# Redesigning an antibody against a DUF2283 protein

The target is a DUF2283 domain-containing protein from a Chloroflexota bacterium: MMLIEYDPEADALYIRLTKDESGHGEVSHTRELDEQRRVDIGEADEVIGVEILWASQGFTLAGLPQRREIGEALNSLGTFASVS

The starting antibody Fv, numbered sequentially along each chain: VH: EVQLQESGAELMKPGASVKISCKATGYIFPGDDIEWIKQRPGHSLEWIGEIESQEKKAYYNEKVKGKVTFTADASSNTAYMQLSSLTSEDSAVYYCARESPFDVYWGQGTTLTVSS VL: DIELTQSPATLSVTPGDSVSLSCRASQSILNFLHWYQQKSHESPRLLIKYAKTLASGIPSRFSGSGSGTDFTLSINSVETEDFGVYFCQQMLVSPYTFGGGTKLDIK

Predicted complex (target, then binder):
């Protein structure tokens, strides 16, 4: 299962796509997909994670690596961004 | 930005196979997916599946298992859907679509008529 | 599969009326819902993405609301070009299902 963290102060969602806890999973650089979505890339050009800004306002999964797995993980998590 | 052009209408006999194309021109968002959608006359839209534009992995609605095959040719920005063992239930308009972070772009539709 | 139930099936109105169209999901889809308009013999046109965000080039008389399982498309002061069929689609998990549609007819 993907590791999903939500920071309510920043309204930011982080989705960690790699489970490698060795130094090989360190972020080398970050690529902006748009104003809301950023992808962290490791030194071997592997995707480390995805950051979603203003997550409670809604966001697209389109173009995200492992988009289908992210959708399934959010579906299982349920209500992190629901209005309540 | 991106424009999607589908191949022309098809008139087919039961049991035949057909291959529908979807060519993208203009700006193509890297790593997008090509979606395929079916619409029978007077019915709602039915998601058939999708194929990744770069990795070319295909994902199918379970309801079309064994009926459809997706392929893609990155050099021509063209995706293909092949339908096999055609029946009258396959008569429909078939759309391709590409979802980007900004919008969803649709082809003009390919009308498939299967008649005995 | 996630089922989307649209209601009403048909809505007859006079231009200038304001209307609301319902889409209900069989389970939570968070905000991952698109609204489309389809006119006769045309491809669907995206109106609203992710429940509430107006798509590019769409008039501001269209708006979306809701999250979770209950979603609404609102059209303030319907115009003659708005008549057609409206579909919702969920984009959270495959298969990315569509609702059955609401036909907006001129009265």
């Amino acid at each position: 299962m993907m590791l999903i963290e939500y920071d309510p102060e920043a309204d930011a969602l982080y989705i960690r796509l790699t489970k490698d806890e060795s130094g090989h999973g360190e972020v080398s650089h970050t690529r902006e997909l748009d104003e809301q979505r950023r992808v962290d890339i490791g030194e071997a050009d592997e995707v480390i994670g995805v950051e979603i800004l203003w997550a409670s306002q809604g966001f697209t999964l389109a173009g995200l690596p492992q988009r289908r797995e992210i959708g399934e993980a959010l579906n299982s998590l349920g209500t992190f961004a629901s209005v309540s | 930005e991106v424009q999607l052009q589908e191949s022309g209408a098809e008139l087919m006999k039961p049991g035949a196979s057909v291959k529908i194309s979807c060519k993208a021109t203009g700006y193509i968002f890297p790593g997008d997916d090509i979606e395929w959608i079916k619409q029978r006359p007077g019915h709602s839209l039915e998601w058939i599946g999708e194929i990744e534009s770069q990795e070319k992995k295909a994902y199918y609605n379970e309801k079309v298992k064994g009926k459809v095959t997706f392929t893609a040719d990155a050099s021509s920005n063209t995706a293909y859907m092949q339908l096999s063992s055609l029946t009258s239930e396959d008569s429909a308009v078939y759309y391709c679509a590409r979802e980007s972070p900004f919008d969803v772009y649709w082809g003009q539709g390919t009308t498939l008529t299967v008649s005995s | 599969d996630i089922e989307l139930t649209q209601s009403p099936a048909t809505l007859s109105v006079t231009p200038g009326d304001s209307v609301s169209l319902s889409c209900r999901a069989s389970q939570s889809i968070l905000n991952f819902l698109h609204w489309y308009q389809q006119k006769s013999h045309e491809s669907p046109r995206l109106l609203i993405k992710y429940a509430k965000t107006l798509a590019s080039g769409i008039p501001s008389r269209f708006s979306g609301s809701g999250s979770g399982t209950d979603f609404t498309l609102s059209i303030n002061s319907v115009e003659t070009e708005d008549f057609g069929v409206y579909f919702c689609q969920q984009m959270l998990v495959s298969p990315y299902t569509f609702g059955g549609g609401t036909k907006l007819d001129i009265k």

All structures and binding changes here come from a model's predictions for each variant, not from measurements.

## Trial 1

Introducing heavy D33V and E52D with light F32Q and Y96F leaves predicted affinity about the same. The heavy replacements give up salt bridges to the target's helical arginines, R67 and R68, while light F96 still rests against R67. In CDR-L1, light Q32 loses the ring's contacts with target L61 and L74 but stays against F59 and hydrogen-bonds to its backbone, which may offset some losses. The starting design remains the parent sequence.

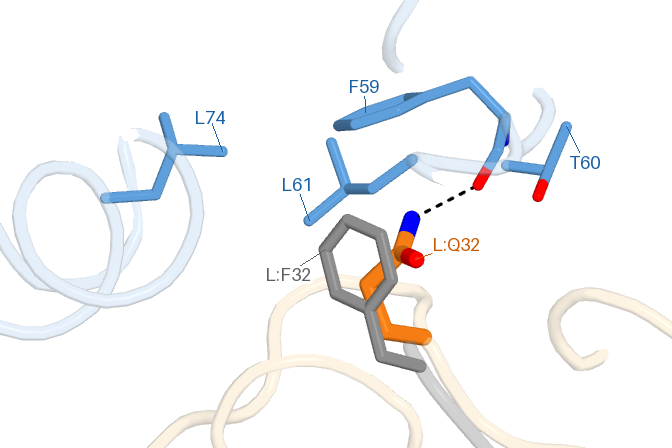
Light F32Q near target F59, L61 and L74, with the old side chain gray, the new one orange and target residues blue. The close-ups each come from a single predicted structure, whose polar contacts are dashed; the text goes by what most predictions agree on, which may be fewer bonds.

## Trial 2

For light L30K and L92S, the predicted consequence is a large loss, with no reliable bound arrangement. In the parent, light L92 lies against helical target residues G71 and N75, while light L30 grazes L74 and G78. A charged lysine and a small serine probably suit this largely nonpolar patch poorly, though either could be responsible.

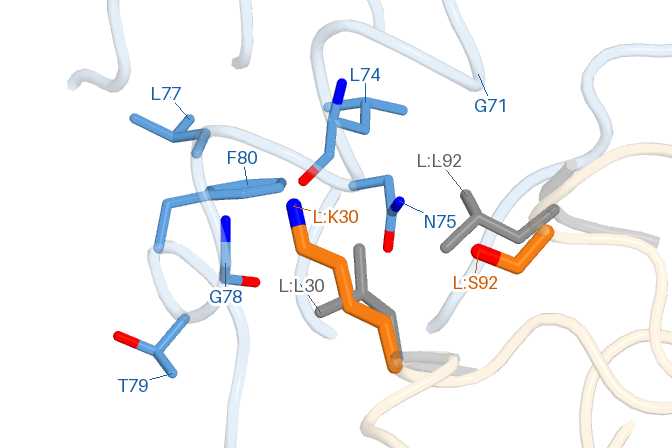
Light L92S and L30K, overlaid on the parent's pose, near target G71, L74, N75 and G78.

## Trial 3

With heavy F29L and D33E, the modelled outcome is little change. Heavy F29 only brushed target G63, so the leucine has little to lose. The longer acid at heavy 33 keeps the salt bridge to target R67 but drops R68, while heavy E99 and P101 pick up contacts with target T60. The parent stays.

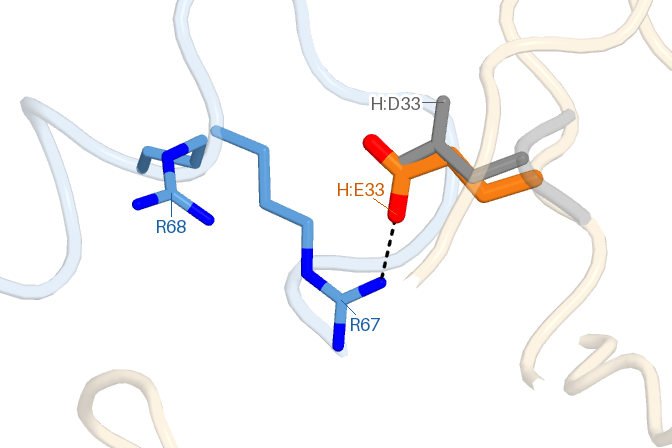
Heavy D33E beside target R67 and R68.

## Trial 4

Introducing heavy K57S and light Y50Q raises predicted affinity. Neither residue at heavy 57 makes lasting contact with the target. In CDR-L2, light Q50 lies against target loop residues F59 and T60 as tyrosine did, but without the hydrogen bond to T60. These contacts do not explain the gain. Both replacements enter the parent sequence.

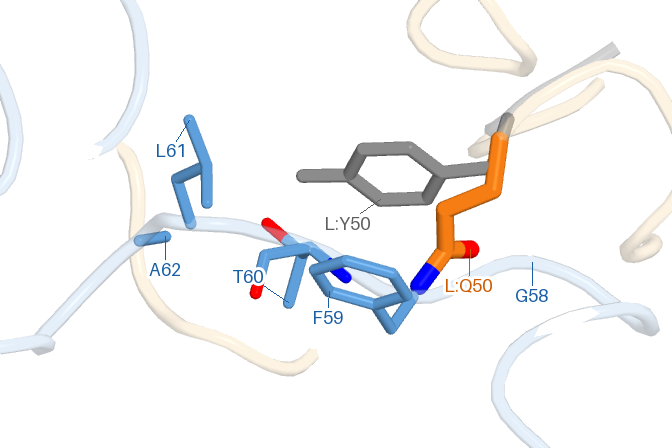
Light Y50Q against the target loop around F59 and T60.

## Trial 5

The computed consequence of heavy E52D and light F32N is weaker binding. The shorter heavy D52 no longer reaches target R68, and heavy D33 loses its bridge to R67. Light N32 only skims target F59 and L61, where phenylalanine packed against both and L74. Asparagine may be too short either to fill that space or to make the backbone bond glutamine made. Neither replacement is kept.

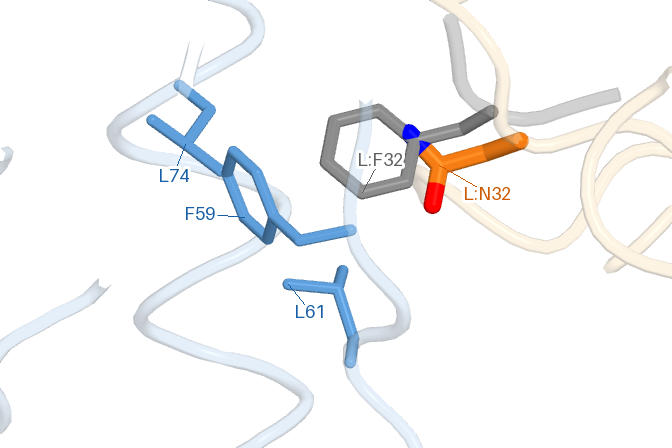
Light F32N near target F59, L61 and L74.

## Trial 6

For light L30T and V93L, predicted engagement is essentially unchanged. Light T30 gives up only faint contacts with target L74, G78 and T79. In CDR-L3, light L93 sits against target E72 and N75 just as valine did, so the extra carbon finds no new partner. The parent is retained.

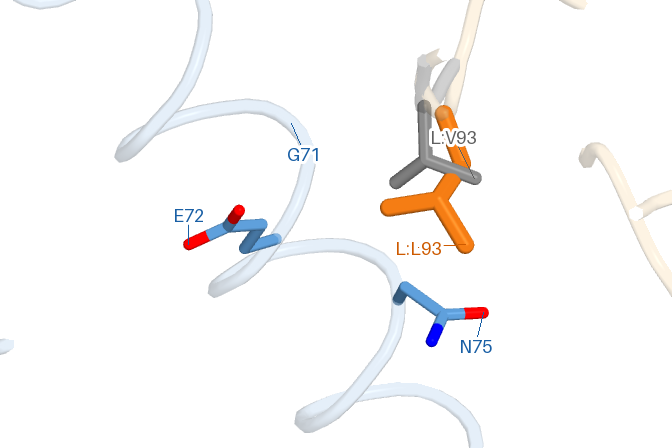
Light V93L beside target E72 and N75.

## Trial 7

Introducing heavy E52D and A58V keeps predicted affinity about level. Heavy 58 stays out of the interface, and heavy D52 again loses target R68, while heavy P101 gains contact with target A62. The bridge from heavy 52 therefore looks dispensable, which points to light F32N as the likelier problem in trial 5. Nothing carries forward.

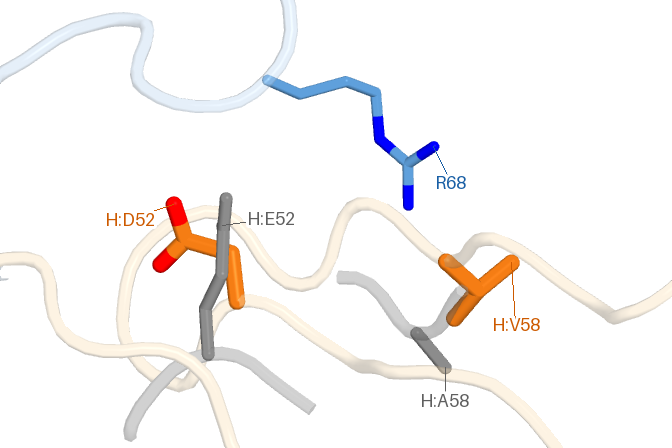
Heavy E52D and A58V, shown with target R68.

## Trial 8

For light L30I and F32E, the predicted consequence is a loss. Light I30 settles against target T79, but light E32 keeps only L61 of the ring's partners, losing F59 and L74. Placing a carboxylate beside these hydrophobic residues is probably costly, and small contact gains elsewhere do not make up the loss. The parent stands.

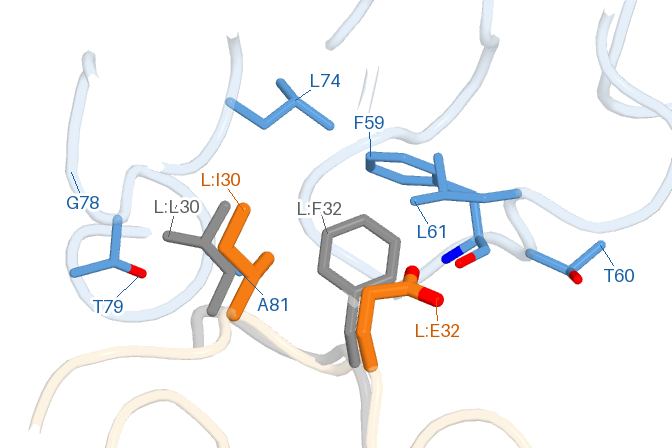
Light F32E and L30I near target F59, L61, L74 and T79.

## Trial 9

With heavy F102Y and light Q50F, the modelled outcome is an improvement. In CDR-H3, the new hydroxyl of heavy Y102 hydrogen-bonds to target E35, where phenylalanine had no stable partner. Light F50 adds target G58 to its contacts with F59 and T60, plausibly because a flat ring fits well over glycine's exposed backbone. Heavy E99 and P101 also engage target T60. Either replacement could drive the gain, and both join the parent sequence.

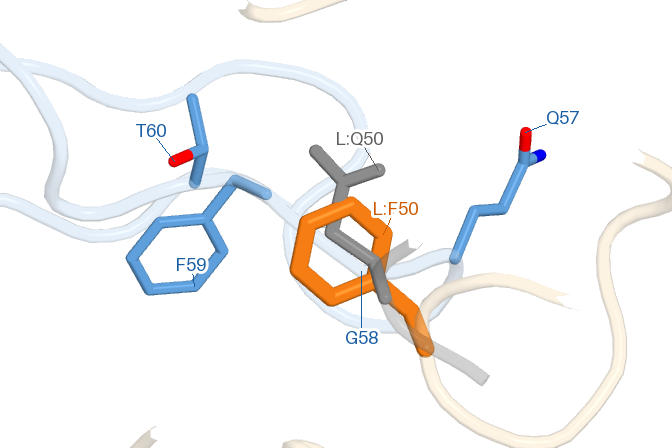
Light Q50F against target G58, F59 and T60.

## Trial 10

Introducing heavy E52Q and S53P with light F32Q and S94Y strengthens predicted binding. Light Q32 again trades the ring's wider packing for a hydrogen bond to the target F59 backbone. Light Y94 lies against target R68, which serine did not reach, and aromatic rings are good partners for arginine. Heavy Q52 and P53 make little or no contact themselves.

Heavy G31 and D33 now hydrogen-bond to the backbone of target G63, and heavy D33 packs against target A62. Meanwhile, the salt bridges from heavy D33, E50 and E52 to target R68 disappear, as does the heavy Y102 hydrogen bond. Close backbone pairing may be worth more here than those bridges, though no single replacement can be credited. All four enter the parent sequence.

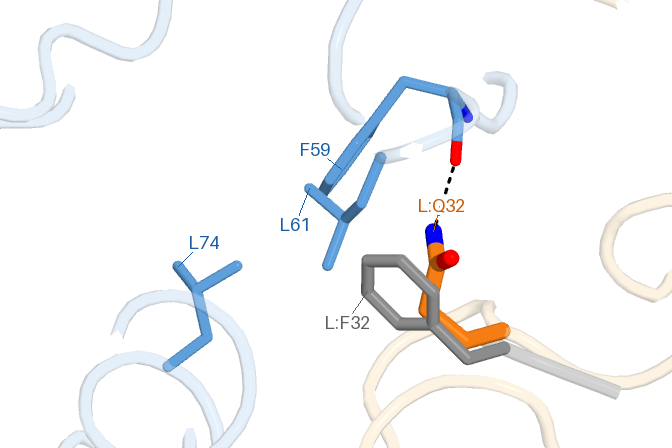
Light F32Q near target F59, L61 and L74.

## Trial 11

The computed consequence of light F50M and Y94E is reduced binding, with a shifted pose. Light M50 keeps target F59 and T60 but loses G58. Light E94 touches target R68 without forming the salt bridge its charge might suggest. Heavy G31 and D33 also lose their hold on target A62 and G63, so one or both rings may help seat the antibody. The parent keeps them.

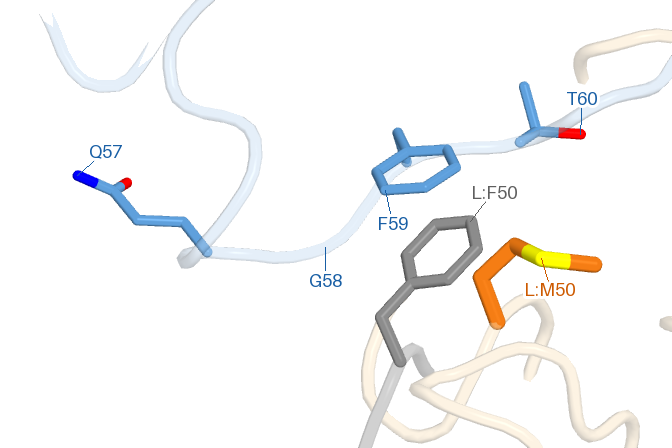
Light F50M beside target G58, F59 and T60.

## Trial 12

For heavy E55I, E99Q and P101H with light L92Y, predicted engagement falls sharply, and the model finds no convincing complex. In the parent, heavy E55 rests on target P65 and heavy P101 on D34 and T60. Heavy E99 bridges to target R67 and contacts T60 and A62, while light L92 fits against target G71, L74 and N75. Removing the charge at heavy 99 or crowding either site with a larger ring could be to blame. All four are discarded.

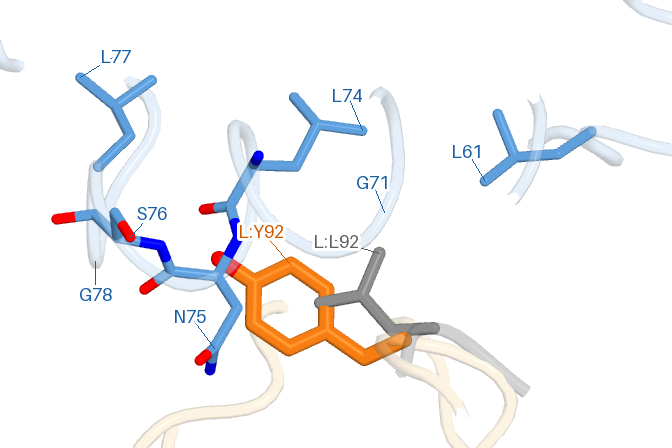
Light L92Y, overlaid on the parent's pose, near target G71, L74 and N75.

## Trial 13

Introducing heavy E55I with light N31S, F50L and L92I greatly lowers predicted affinity. Light I92 keeps leucine's partners, but heavy I55 loses target P65 and light L50 loses target G58. Light S31, probably too short, no longer makes asparagine's hydrogen bonds to the backbone of target A55 and S56. Heavy G31 also separates from target G63. The damage may be cumulative, and the parent is unchanged.

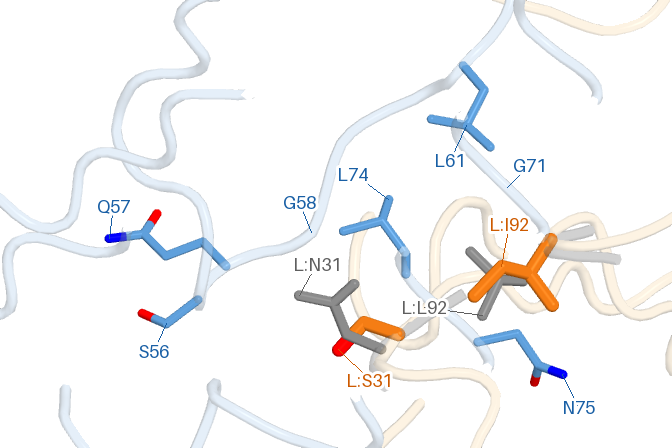
Light L92I and N31S, with target S56, G58, G71, L74 and N75.

## Trial 14

For heavy E99W and light Y94W, the predicted consequence is a steep loss. Light W94 still lies against target R68. Heavy W99, however, loses glutamate's salt bridge to target R67, hydrogen bond to T60 and packing on A62. The bonds to target G63 go too, and new contacts from heavy Y102 do not compensate. Heavy 99 is the likelier cause, since a bulky neutral ring cannot stand in for a carboxylate. Both replacements are dropped.

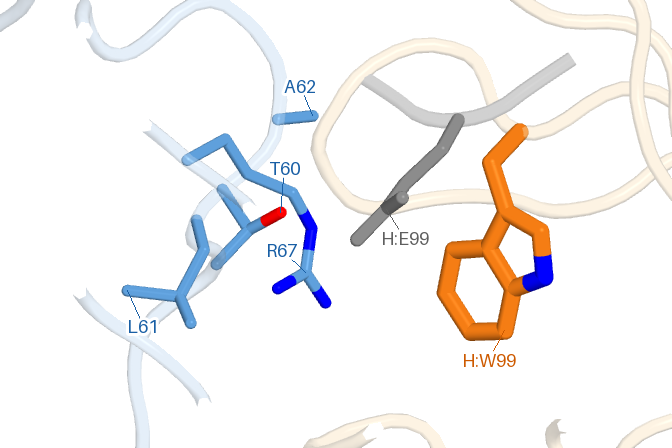
Heavy E99W near target T60, A62 and R67.

## Trial 15

With heavy Y59D and light V93D, the modelled outcome is much weaker binding, in a different pose. Heavy D59 loses the ring's contact with target R68. Light D93, whose valine sat against target N75, now forms salt bridges with R67 and R68. Those bridges apparently come at the expense of the original fit, so more acid near the arginines need not help. The parent is retained.

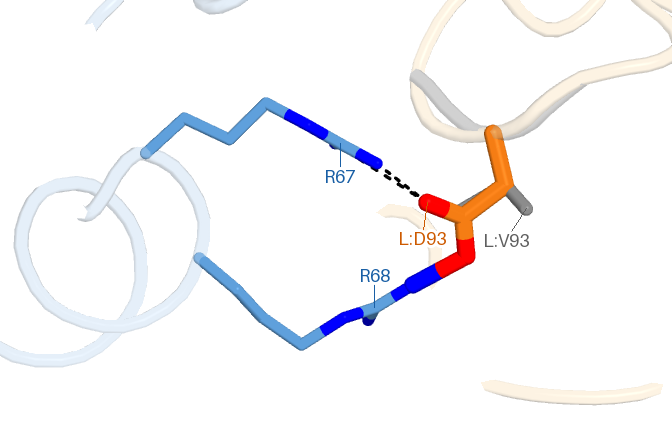
Light V93D with target R67 and R68, with the parent binder overlaid on the new pose.

## Trial 16

Introducing heavy Q52E, Q54Y and Y102K with light L30M sharply reduces predicted affinity. Heavy Q52 and Q54 lose slight contacts with target R67 and G63, respectively, and the restored glutamate does not recover its bridge to R68. Heavy 102 has no firm contact before or after. Light M30 keeps target L74 and F80 but loses T79. These small changes hardly explain the drop, but heavy G31 and D33 again release target A62 and G63, suggesting an indirect effect. None is kept.

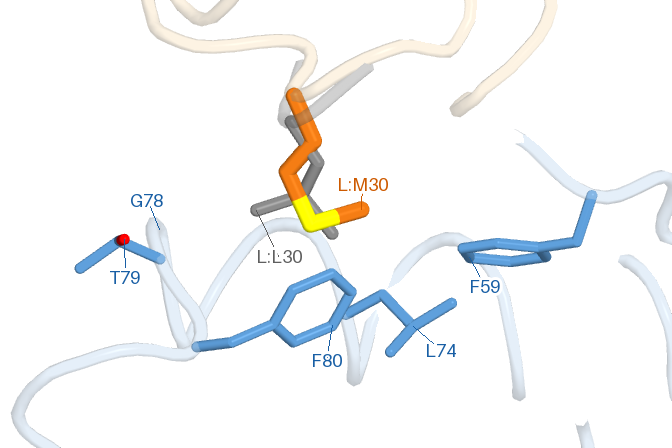
Light L30M near target L74, T79 and F80.

## What this target wants from a binder

The best design comes from trial 10 and is predicted to bind far better than the start, with a confidently modelled interface. It carries heavy E52Q, S53P, K57S and F102Y, and light F32Q, Y50F and S94Y.

Its sequence is: VH: EVQLQESGAELMKPGASVKISCKATGYIFPGDDIEWIKQRPGHSLEWIGEIQPQEKSAYYNEKVKGKVTFTADASSNTAYMQLSSLTSEDSAVYYCARESPYDVYWGQGTTLTVSS VL: DIELTQSPATLSVTPGDSVSLSCRASQSILNQLHWYQQKSHESPRLLIKFAKTLASGIPSRFSGSGSGTDFTLSINSVETEDFGVYFCQQMLVYPYTFGGGTKLDIK

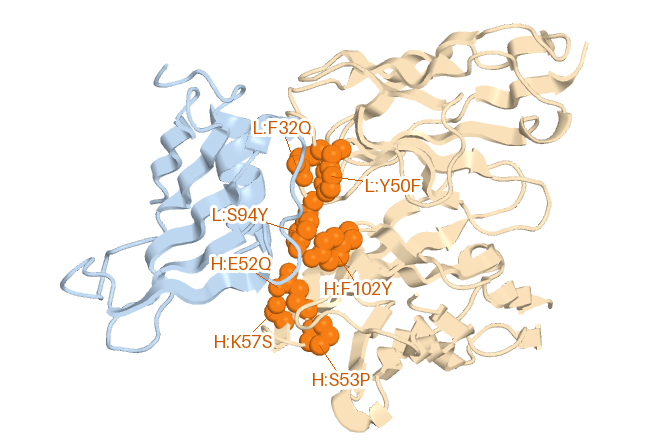
The final complex, with the target pale blue, the binder pale orange and side chains that differ from the start as orange spheres.

The predictions favor acids around target R67, supplied by heavy D33, E35, E50 and E99, and aromatic rings against target R68, supplied by heavy Y59 and light Y94. Light Y96 also packs against and hydrogen-bonds to target R67.

Along the target's A55 to G63 stretch, they favor backbone hydrogen bonds from light N31 and Q32 and heavy G31 and D33, with a phenylalanine at light 50 covering target G58 to T60. Around target L74 and N75, they favor aliphatic side chains at light 30, 92 and 93, with some latitude at 30 and 93.

Most replacements were tested together, so the warnings are inferences. The predictions argue against removing the acid at heavy 99, placing asparagine or glutamate at light 32, using serine or tyrosine at light 92, and swapping the rings near target R68 for acids. They also favor preserving the heavy G31 bond to target G63, whose loss repeatedly accompanies weaker predicted binding.